Target, a bacterial phosphoribosyltransferase family protein: MYLNGVEPGDRVVIVDDLISTGGTLIGLVEAVRRAGAHVEQIVCVAEKADYAGVERVRDATGLDVTTLVRVSVAGDMSRVLDVNY

Starting nanobody binder, numbered sequentially along the chain: EVQLVESGGGVVQPGGSLRLSCAASGFTISDYFMYWYRQAAGIERELIASIIFYGVTKYVDSVKGRFTISRDNSENTMYLQMNSLRAEDTGLYYCASEKEKDRRVYTIKPDYWGQGTLVTVSS

Predicted structure:
């Protein structure tokens, strides 16, 4: 993964629209750390609560993911659970 | 011309409170990421609080639960409410700003800095 402009010792913020399983975020954190930088904060607009991605990122990286809206997806439907901002 | 002007520093006893202000001119603070840093004697500046995308706030562990960052867009001013102050909170407090980024991954690199306001916590 190529991180343009990230240098060793930098403090990096990661922002994404949606977290589900957390796999993409774990990959980004690993790439930032491999570049010698620190992940300061992870922010996602929405969390698919059913996928436990926030817990998975915490377990894999030690980092919390701040989410603004938690949604539940049952079948083809979405439901807002929480709004946090 | 962009300016950030801090105020509200002073001498306070341990356990006391202060509210710092950072008045911005030359830009609209709602379009910028805003930060508080502090610098104790002999130490490099430390990022202690931020307010970024969607108003999301973040604090370092040493101030979490005691300090609150906020902003008033109508006054174009950011604040740092500091409660339960400790001797180790003594230092120069700087506000800083950075134009909001629309990238997924970005490095915190403030474009503008205030000159600092001194907070002294002493018994």
């Amino acid at each position: 993964m190529y991180l343009n402009g990230v240098e060793p010792g930098d403090r990096v913020v990661i922002v994404d629209d949606l977290i589900s399983t957390g796999g993409t975020l774990i990959g980004l954190v690993e790439a930032v750390r491999r570049a010698g930088a620190h992940v300061e904060q992870i922010v996602c607009v929405a969390e698919k609560a059913d996928y436990a991605g926030v817990e998975r990122v915490r377990d894999a990286t030690g980092l919390d993911v701040t989410t603004l809206v938690r949604v539940s997806v049952a079948g083809d439907m979405s439901r807002v659970l929480d709004v946090n901002y | 011309e962009v300016q950030l002007v801090e105020s509200g520093g002073g001498v306070v006893q341990p356990g006391g409170s202060l509210r710092l202000s950072c008045a911005a001119s030359g830009f609209t603070i709602s379009d910028y990421f805003m930060y508080w840093y502090r610098q104790a004697a002999g130490i490099e500046r430390e990022l202690i609080a931020s307010i970024i995308f969607y108003g999301v706030t973040k604090y370092v562990d040493s101030v979490k639960g005691r300090f609150t960052i906020s902003r008033d867009n109508s006054e174009n001013t950011m604040y740092l409410q500091m409660n339960s102050l400790r001797a180790e909170d003594t230092g120069l407090y700087y506000c800083a700003s950075e134009k909001e980024k629309d990238r997924r991954v970005y490095t915190i690199k403030p474009d503008y800095w205030g000159q600092g306001t001194l907070v002294t916590v002493s018994s």

All structures and binding outcomes described here are computational predictions, not measurements.

## Round 1: I52T

I52T places a smaller, polar side chain in the binder's CDR2, where I52 grazes target V13, Q41 and V43. Binding drops, per the model, and the starting design remains the running best. The variant has no reliably predicted pose, so a cost from losing nonpolar bulk in this background is only an inference.

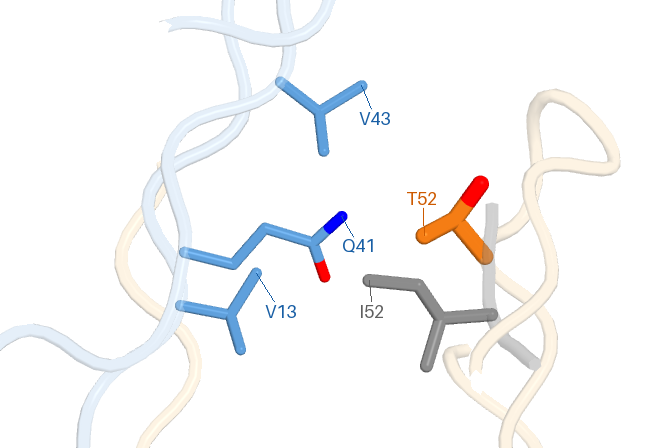
I52T beside target V13, Q41 and V43, with the old side chain in gray, the new one in orange and target residues in blue. Here and below, any dashes link polar atoms that lie close in one sampled model; the discussion ignores those that don't recur across predictions.

## Round 2: V56I+R104S+I108D

These edits span CDR2 and CDR3. Binder V56 rests against target V43 and T66, while R104 pairs its backbone with target V15 and forms a salt bridge with D16. Binder I108 pairs its backbone with target R11 and contacts V13 and E40.

The predicted effect of V56I+R104S+I108D is that binding gets much weaker, and the edits are dropped. The model cannot place the binder with confidence. Serine cannot keep the salt bridge, and aspartate would bring a negative charge near target E40, but neither explanation is tested separately.

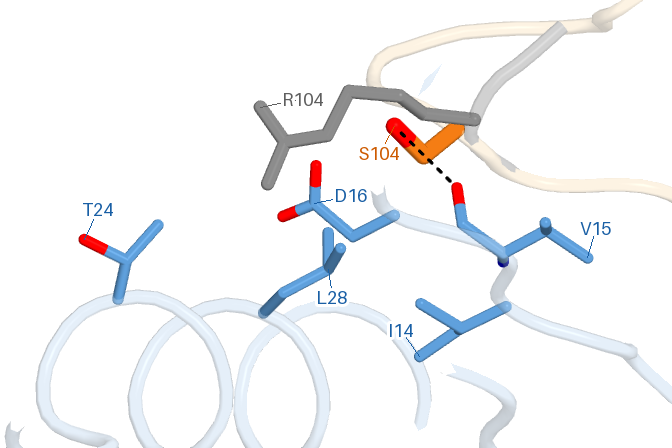
R104S with target I14, V15, D16, T24 and L28.

## Round 3: R104Y

R104Y substitutes an aromatic ring for the binder arginine that engages the backbone of target V15 and the charge of D16. Predicted affinity is compromised, so R104 stays. Tyrosine preserves the backbone hydrogen bond and lies against V15, but the salt bridge is gone. This suggests that nonpolar contact does not make up for a positive charge facing D16.

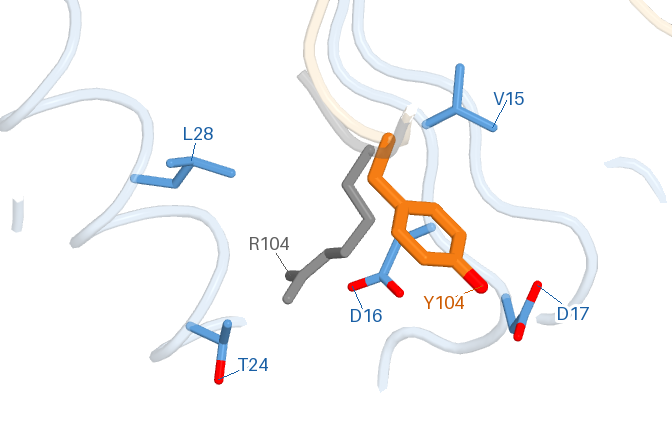
R104Y with target V15, D16, D17, T24 and L28.

## Round 4: Y54F

Y54F removes the hydroxyl from a CDR2 tyrosine that sits against target V45 and L68. With this edit, modelled binding holds steady, and the running best is unchanged. Phenylalanine keeps the contact with L68 but not with V45. The hydroxyl appears to contribute little, as is reasonable beside nonpolar side chains.

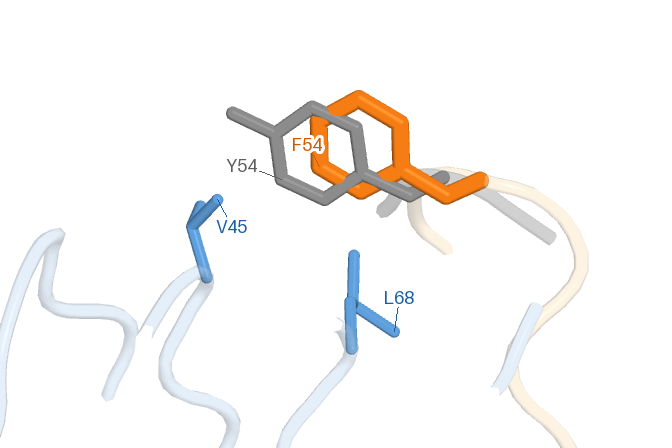
Y54F with target V45 and L68.

## Round 5: S50K+Y54F+R103Q

Before these edits, binder S50 only brushes target Q41, binder Y54 covers target V45 and L68, and binder R103 hydrogen-bonds to the backbone of target N4. When introduced together, S50K+Y54F+R103Q have essentially no effect on predicted binding and are not retained.

K50 forms a salt bridge with target E40 and a hydrogen bond with Q41. F54 keeps the tyrosine's partners, while Q103 loses the bond to N4 and just reaches target V15. Elsewhere, binder R104 gains contact with target L28, and binder T107 meets target V6 but loses its hydrogen bond to D10. The gains and losses may cancel.

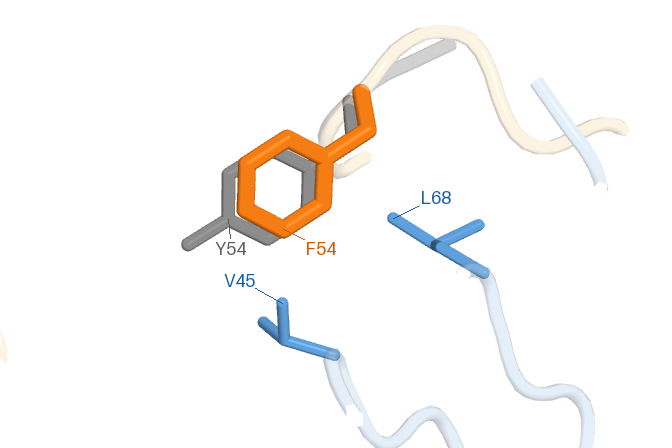
Y54F, one of the combined edits, with target V45 and L68.

## Round 6: T57Y

T57Y enlarges a CDR2 residue that has only marginal contact with target Q41. Binding falls, according to the model, and T57 is kept. No dependable pose emerges to explain the loss. Threonine branches close to the backbone and suits extended chain, so it may help position its binder neighbors V56 and K58, which do engage the target.

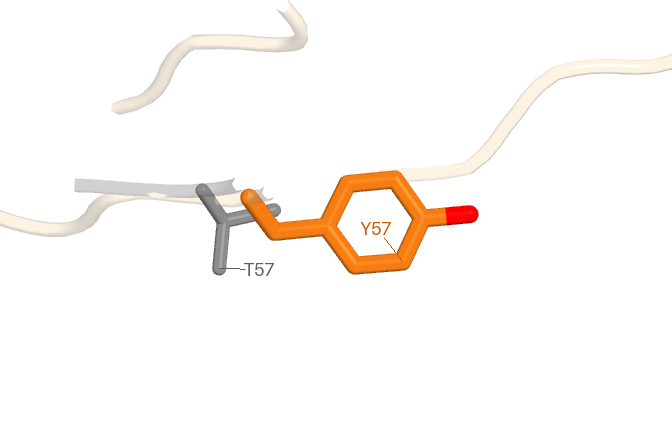
T57Y, with no target residue close enough to be drawn.

## Round 7: Y54V

Y54V trades the binder ring lying on target V45 and L68 for a small, branched side chain. The expected effect is that binding gets neither stronger nor weaker, and Y54 remains.

Valine reaches the same partners. Binder F33 gains contact with target V13 and V15, and binder V56 with target L68. In exchange, binder K58 loses its hold on target E40 and Q41, and binder Y106 its packing against target V13. An aromatic ring seems unnecessary at position 54.

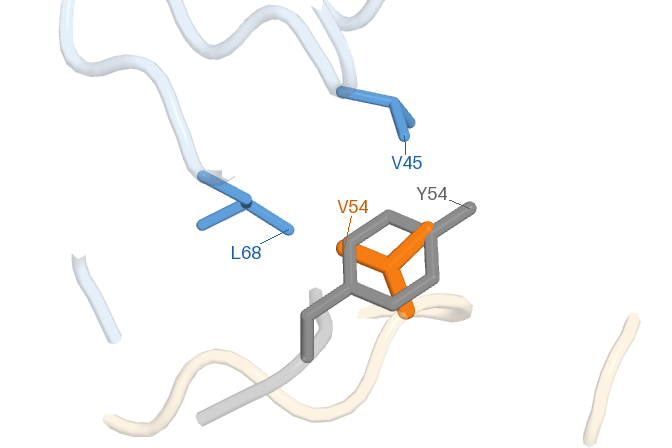
Y54V with target V45 and L68.

## Round 8: E100M

E100M replaces an acidic CDR3 residue that has no persistent target contact with a neutral, nonpolar one. With E100M, predicted binding improves, and this variant becomes the running best.

Methionine makes no stable contact with the target either. However, binder K109 gains a salt bridge with target D10, while binder T107 loses its hydrogen bond to that residue. Binder Y106 shifts its packing from target V13 to V15. The benefit is probably indirect: removing a negative charge may free K109 or change how the loop settles.

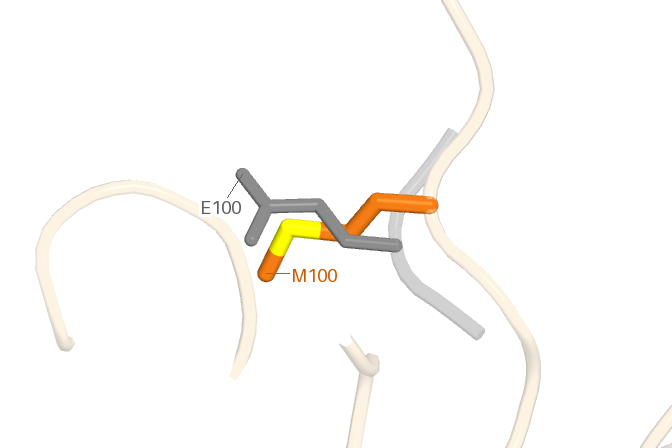
E100M, with no target residue near enough to be drawn.

## Round 9: T107W

T107W puts a bulky indole in CDR3, where the threonine of the running best fits against target V6 and D10. In this binder, the edit severely impairs computed binding and is rejected. Tryptophan touches the same residues, so the contacts alone do not explain the loss. Its bulk may strain the backbone pairing that binder Y106 and I108 make with the target strand on either side.

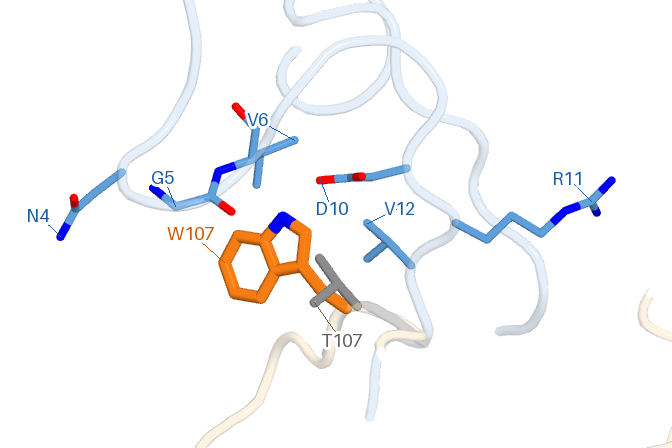
T107W with target N4, G5, V6, D10, R11 and V12.

## Round 10: V105I

V105I adds a methylene group to the CDR3 valine that leans on L28 in a target helix. Binding holds steady, per the model, and V105 is retained. Isoleucine also meets L28 and gains no other partner. This nonpolar site apparently accepts a little more volume without rewarding it.

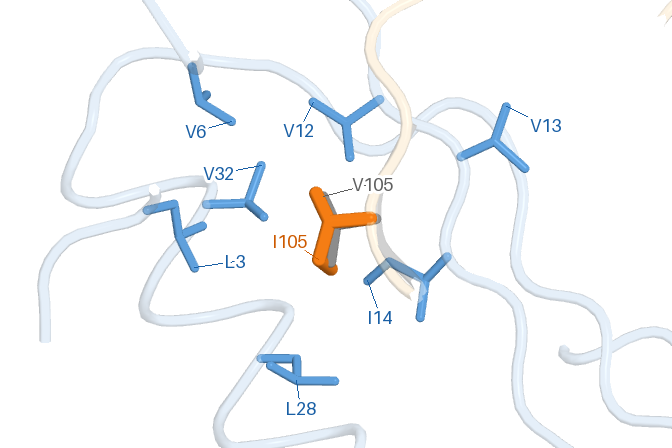
V105I with target L3, V6, V12, V13, I14, L28 and V32.

## Round 11: T57Q

T57Q introduces a longer, flexible polar side chain where binder T57 skims target Q41. Binding is predicted to get weaker, and the edit is set aside. Glutamine makes equally little contact, but binder K58 loses its packing against target E40, and binder K109 its salt bridge with target D10. Since tyrosine is also unfavorable here, threonine may matter mainly for the local shape of the binder.

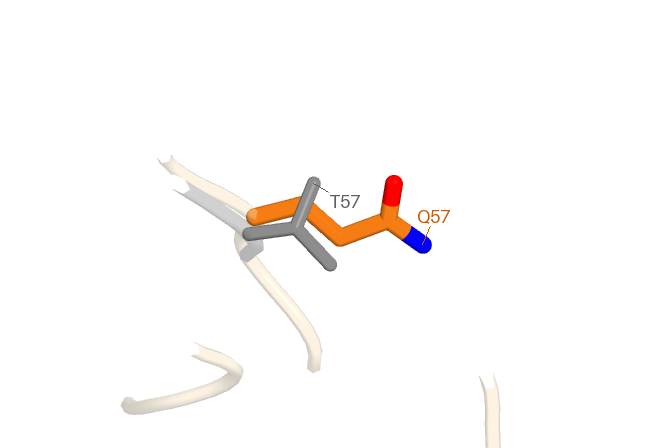
T57Q, with no target residue within drawing distance.

## Round 12: I52T+Y54F+V105I

In the running best, binder I52 contacts target Q41, binder Y54 contacts target V45 and L68, and binder V105 contacts target L28. Predicted affinity for I52T+Y54F+V105I is heavily compromised, and none of the edits is carried forward.

T52 only grazes target V43, F54 spreads over target V15, V43, V45 and L68, and I105 moves to target V12. Binder F33 gains target V13, but binder I108 loses its backbone hydrogen bond with target R11. Added side-chain contact may therefore come at the expense of strand pairing. I52T is a plausible contributor, being the only one of these edits that is unfavorable alone, although the combination may also matter.

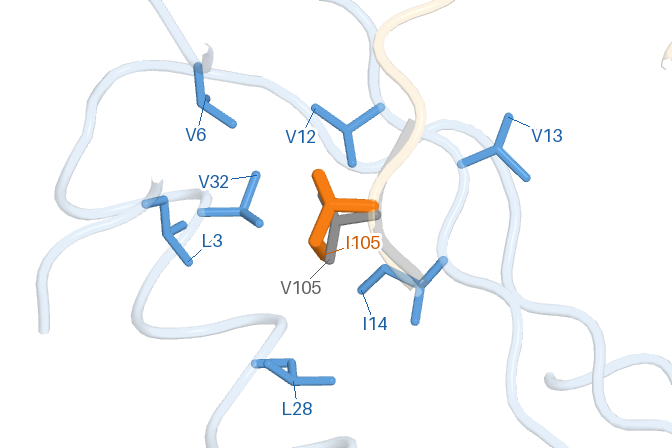
V105I, one of the combined edits, with target L3, V6, V12, V13, I14, L28 and V32.

## Round 13: S50F

S50F installs an aromatic ring in place of a small CDR2 serine that scarcely reaches target Q41. With S50F, expected binding stays about level, and the running best keeps serine. Phenylalanine settles against target V13 and Q41. There appears to be room for a large side chain, but filling it brings no clear predicted benefit.

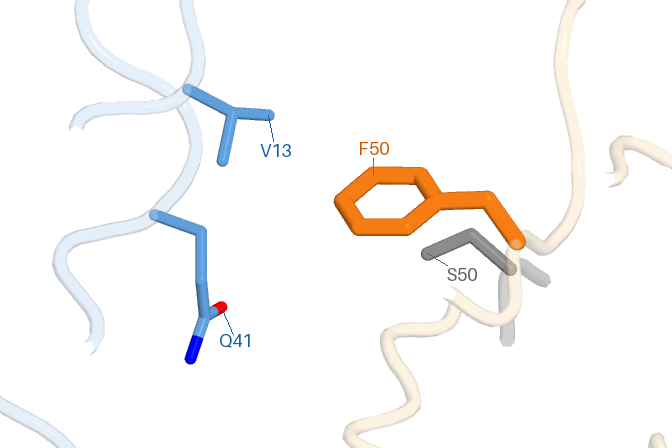
S50F with target V13 and Q41.

## Round 14: S50Q+Y106S+I108D

Binder S50 lies at the edge of contact with target Q41. Binder Y106 pairs its backbone with target V13 and covers V15, while binder I108 pairs its backbone with target R11 and presses against R11, V13 and E40. When introduced together, S50Q+Y106S+I108D greatly impair modelled binding and are discarded.

The binder's placement is too uncertain to assign new contacts. Y106S and I108D both remove nonpolar surface that covers the target strand, a likely source of the loss. I108D also appears in the large decline of round 2, but neither round isolates it.

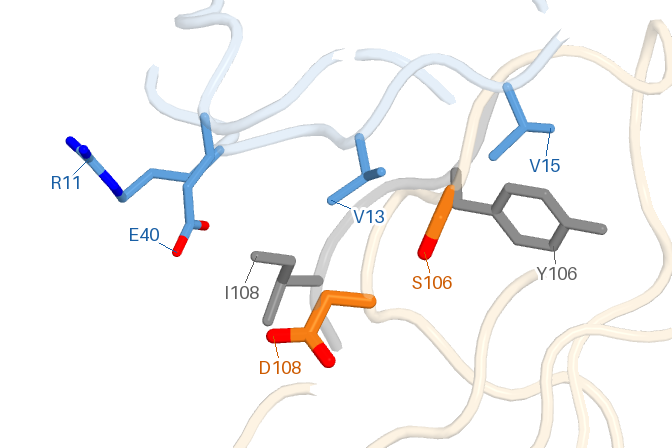
I108D and Y106S with target R11, V13, V15 and E40.

## Round 15: Y54F

Y54F is now made alongside the retained E100M, with binder Y54 still resting on target V45 and L68. Binding is about unchanged, per the model, and tyrosine stays. Phenylalanine maintains contact with both V45 and L68. Together with the valine variant, this suggests that the patch accepts nonpolar groups of quite different shapes.

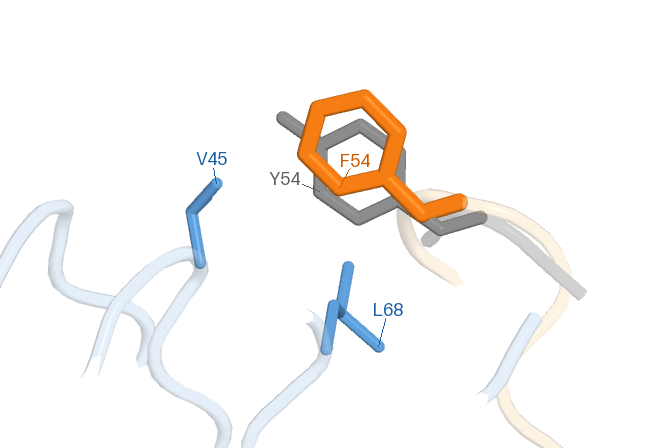
Y54F beside target V45 and L68.

## Round 16: F53V

F53V shrinks a CDR2 side chain that lies against target V15. Binding is expected to get stronger, and F53V joins E100M in the running best.

Valine keeps V15 and also reaches target V43, as binder Y54 now does. Binder Y106 shifts its packing from target V15 back to V13, while binder K58 loses contact with target E40 and binder K109 loses its salt bridge with target D10. The smaller side chain may let CDR2 sit more snugly on the target's valine-rich strands, outweighing those losses.

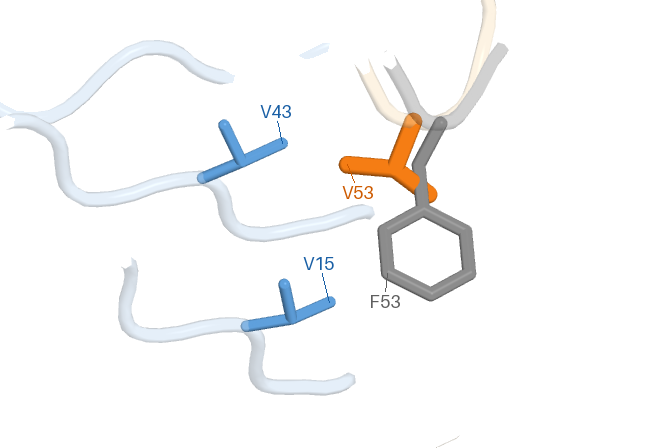
F53V with target V15 and V43.

## Round 17: I108P

I108P places proline at the CDR3 position that hydrogen-bonds to the backbone of target R11 and contacts R11, V13 and E40. Computed affinity is sharply compromised, so I108 is kept. The model finds no trustworthy arrangement for the complex. Proline lacks an amide hydrogen and restricts the backbone, so it probably disrupts strand pairing as well as removing the isoleucine's packing.

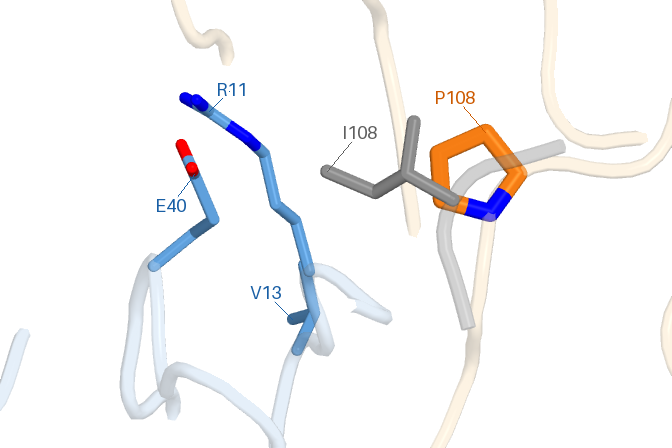
I108P with target R11, V13 and E40.

## Round 18: I52T+E98Q+R103E

Binder I52 rests against target Q41. In CDR3, E98 has no lasting target contact and R103 only brushes target V15. With I52T+E98Q+R103E, predicted binding improves, and all three edits enter the running best.

T52 lightly touches target Q41 and V43, Q98 still has no regular partner, and E103 remains marginal to V15. Elsewhere, binder F33 and Y106 gain packing against target V15, and binder R104 against target D16. Binder V53 loses its contacts with target V15 and V43, and binder Y54 also loses V43.

The edited residues' own contacts do not explain the gain, which may reflect a resettling of the loops. No single edit can be credited. I52T is unfavorable in round 1, so its cost is either outweighed here or dependent on the surrounding sequence.

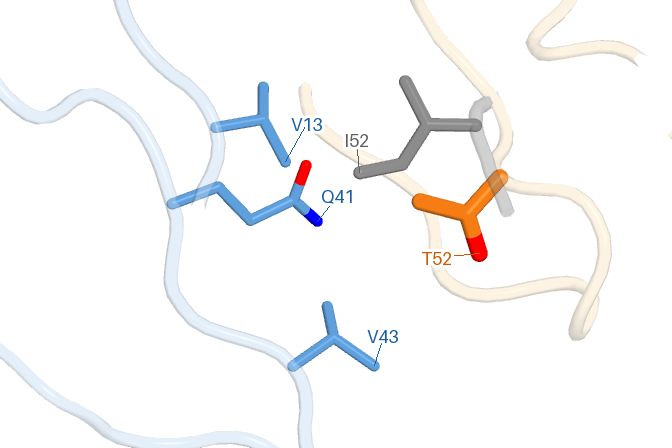
I52T, one of the combined edits, with target V13, Q41 and V43.

## What the predictions favor

The best design overall carries I52T+F53V+E98Q+E100M+R103E: EVQLVESGGGVVQPGGSLRLSCAASGFTISDYFMYWYRQAAGIERELIASITVYGVTKYVDSVKGRFTISRDNSENTMYLQMNSLRAEDTGLYYCASQKMKDERVYTIKPDYWGQGTLVTVSS

It is predicted to bind far better than the starting design, and its interface is modelled with confidence.

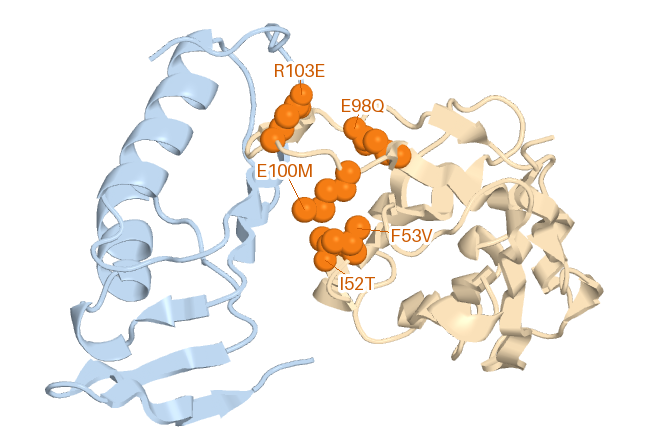
The whole final complex, with the target in pale blue, the binder in pale orange and side chains that differ from the start as orange spheres.

The predictions favor a binder whose CDR3 runs along the target strand, with the backbones of R104, Y106 and I108 paired to target V15, V13 and R11, respectively. On this segment, they favor arginine at 104 facing target D16 and a compact threonine at 107 beside target V6 and D10. Valine and isoleucine both suit 105. Tyrosine at 106 and isoleucine at 108 cover the strand's valines, although the evidence for Y106 comes only from combined edits.

The other loops extend this largely nonpolar surface. Binder F33 meets target V15, binder V56 meets target V43 and T66, and binder K58 lies along target E40 and Q41. Position 54 accepts tyrosine, phenylalanine or valine against target V45 and L68. Positions without steady contact in the final complex also matter, with valine preferred to phenylalanine at 53 and methionine to glutamate at 100.

The predictions argue against losing the arginine at 104, placing tryptophan at 107 or proline at 108, and replacing T57 with tyrosine or glutamine. Aspartate at 108 is probably also best avoided. Extra contacts from position 50 bring no clear predicted gain, so preserving the strand pairing and the salt bridge to target D16 takes priority over enlarging the interface.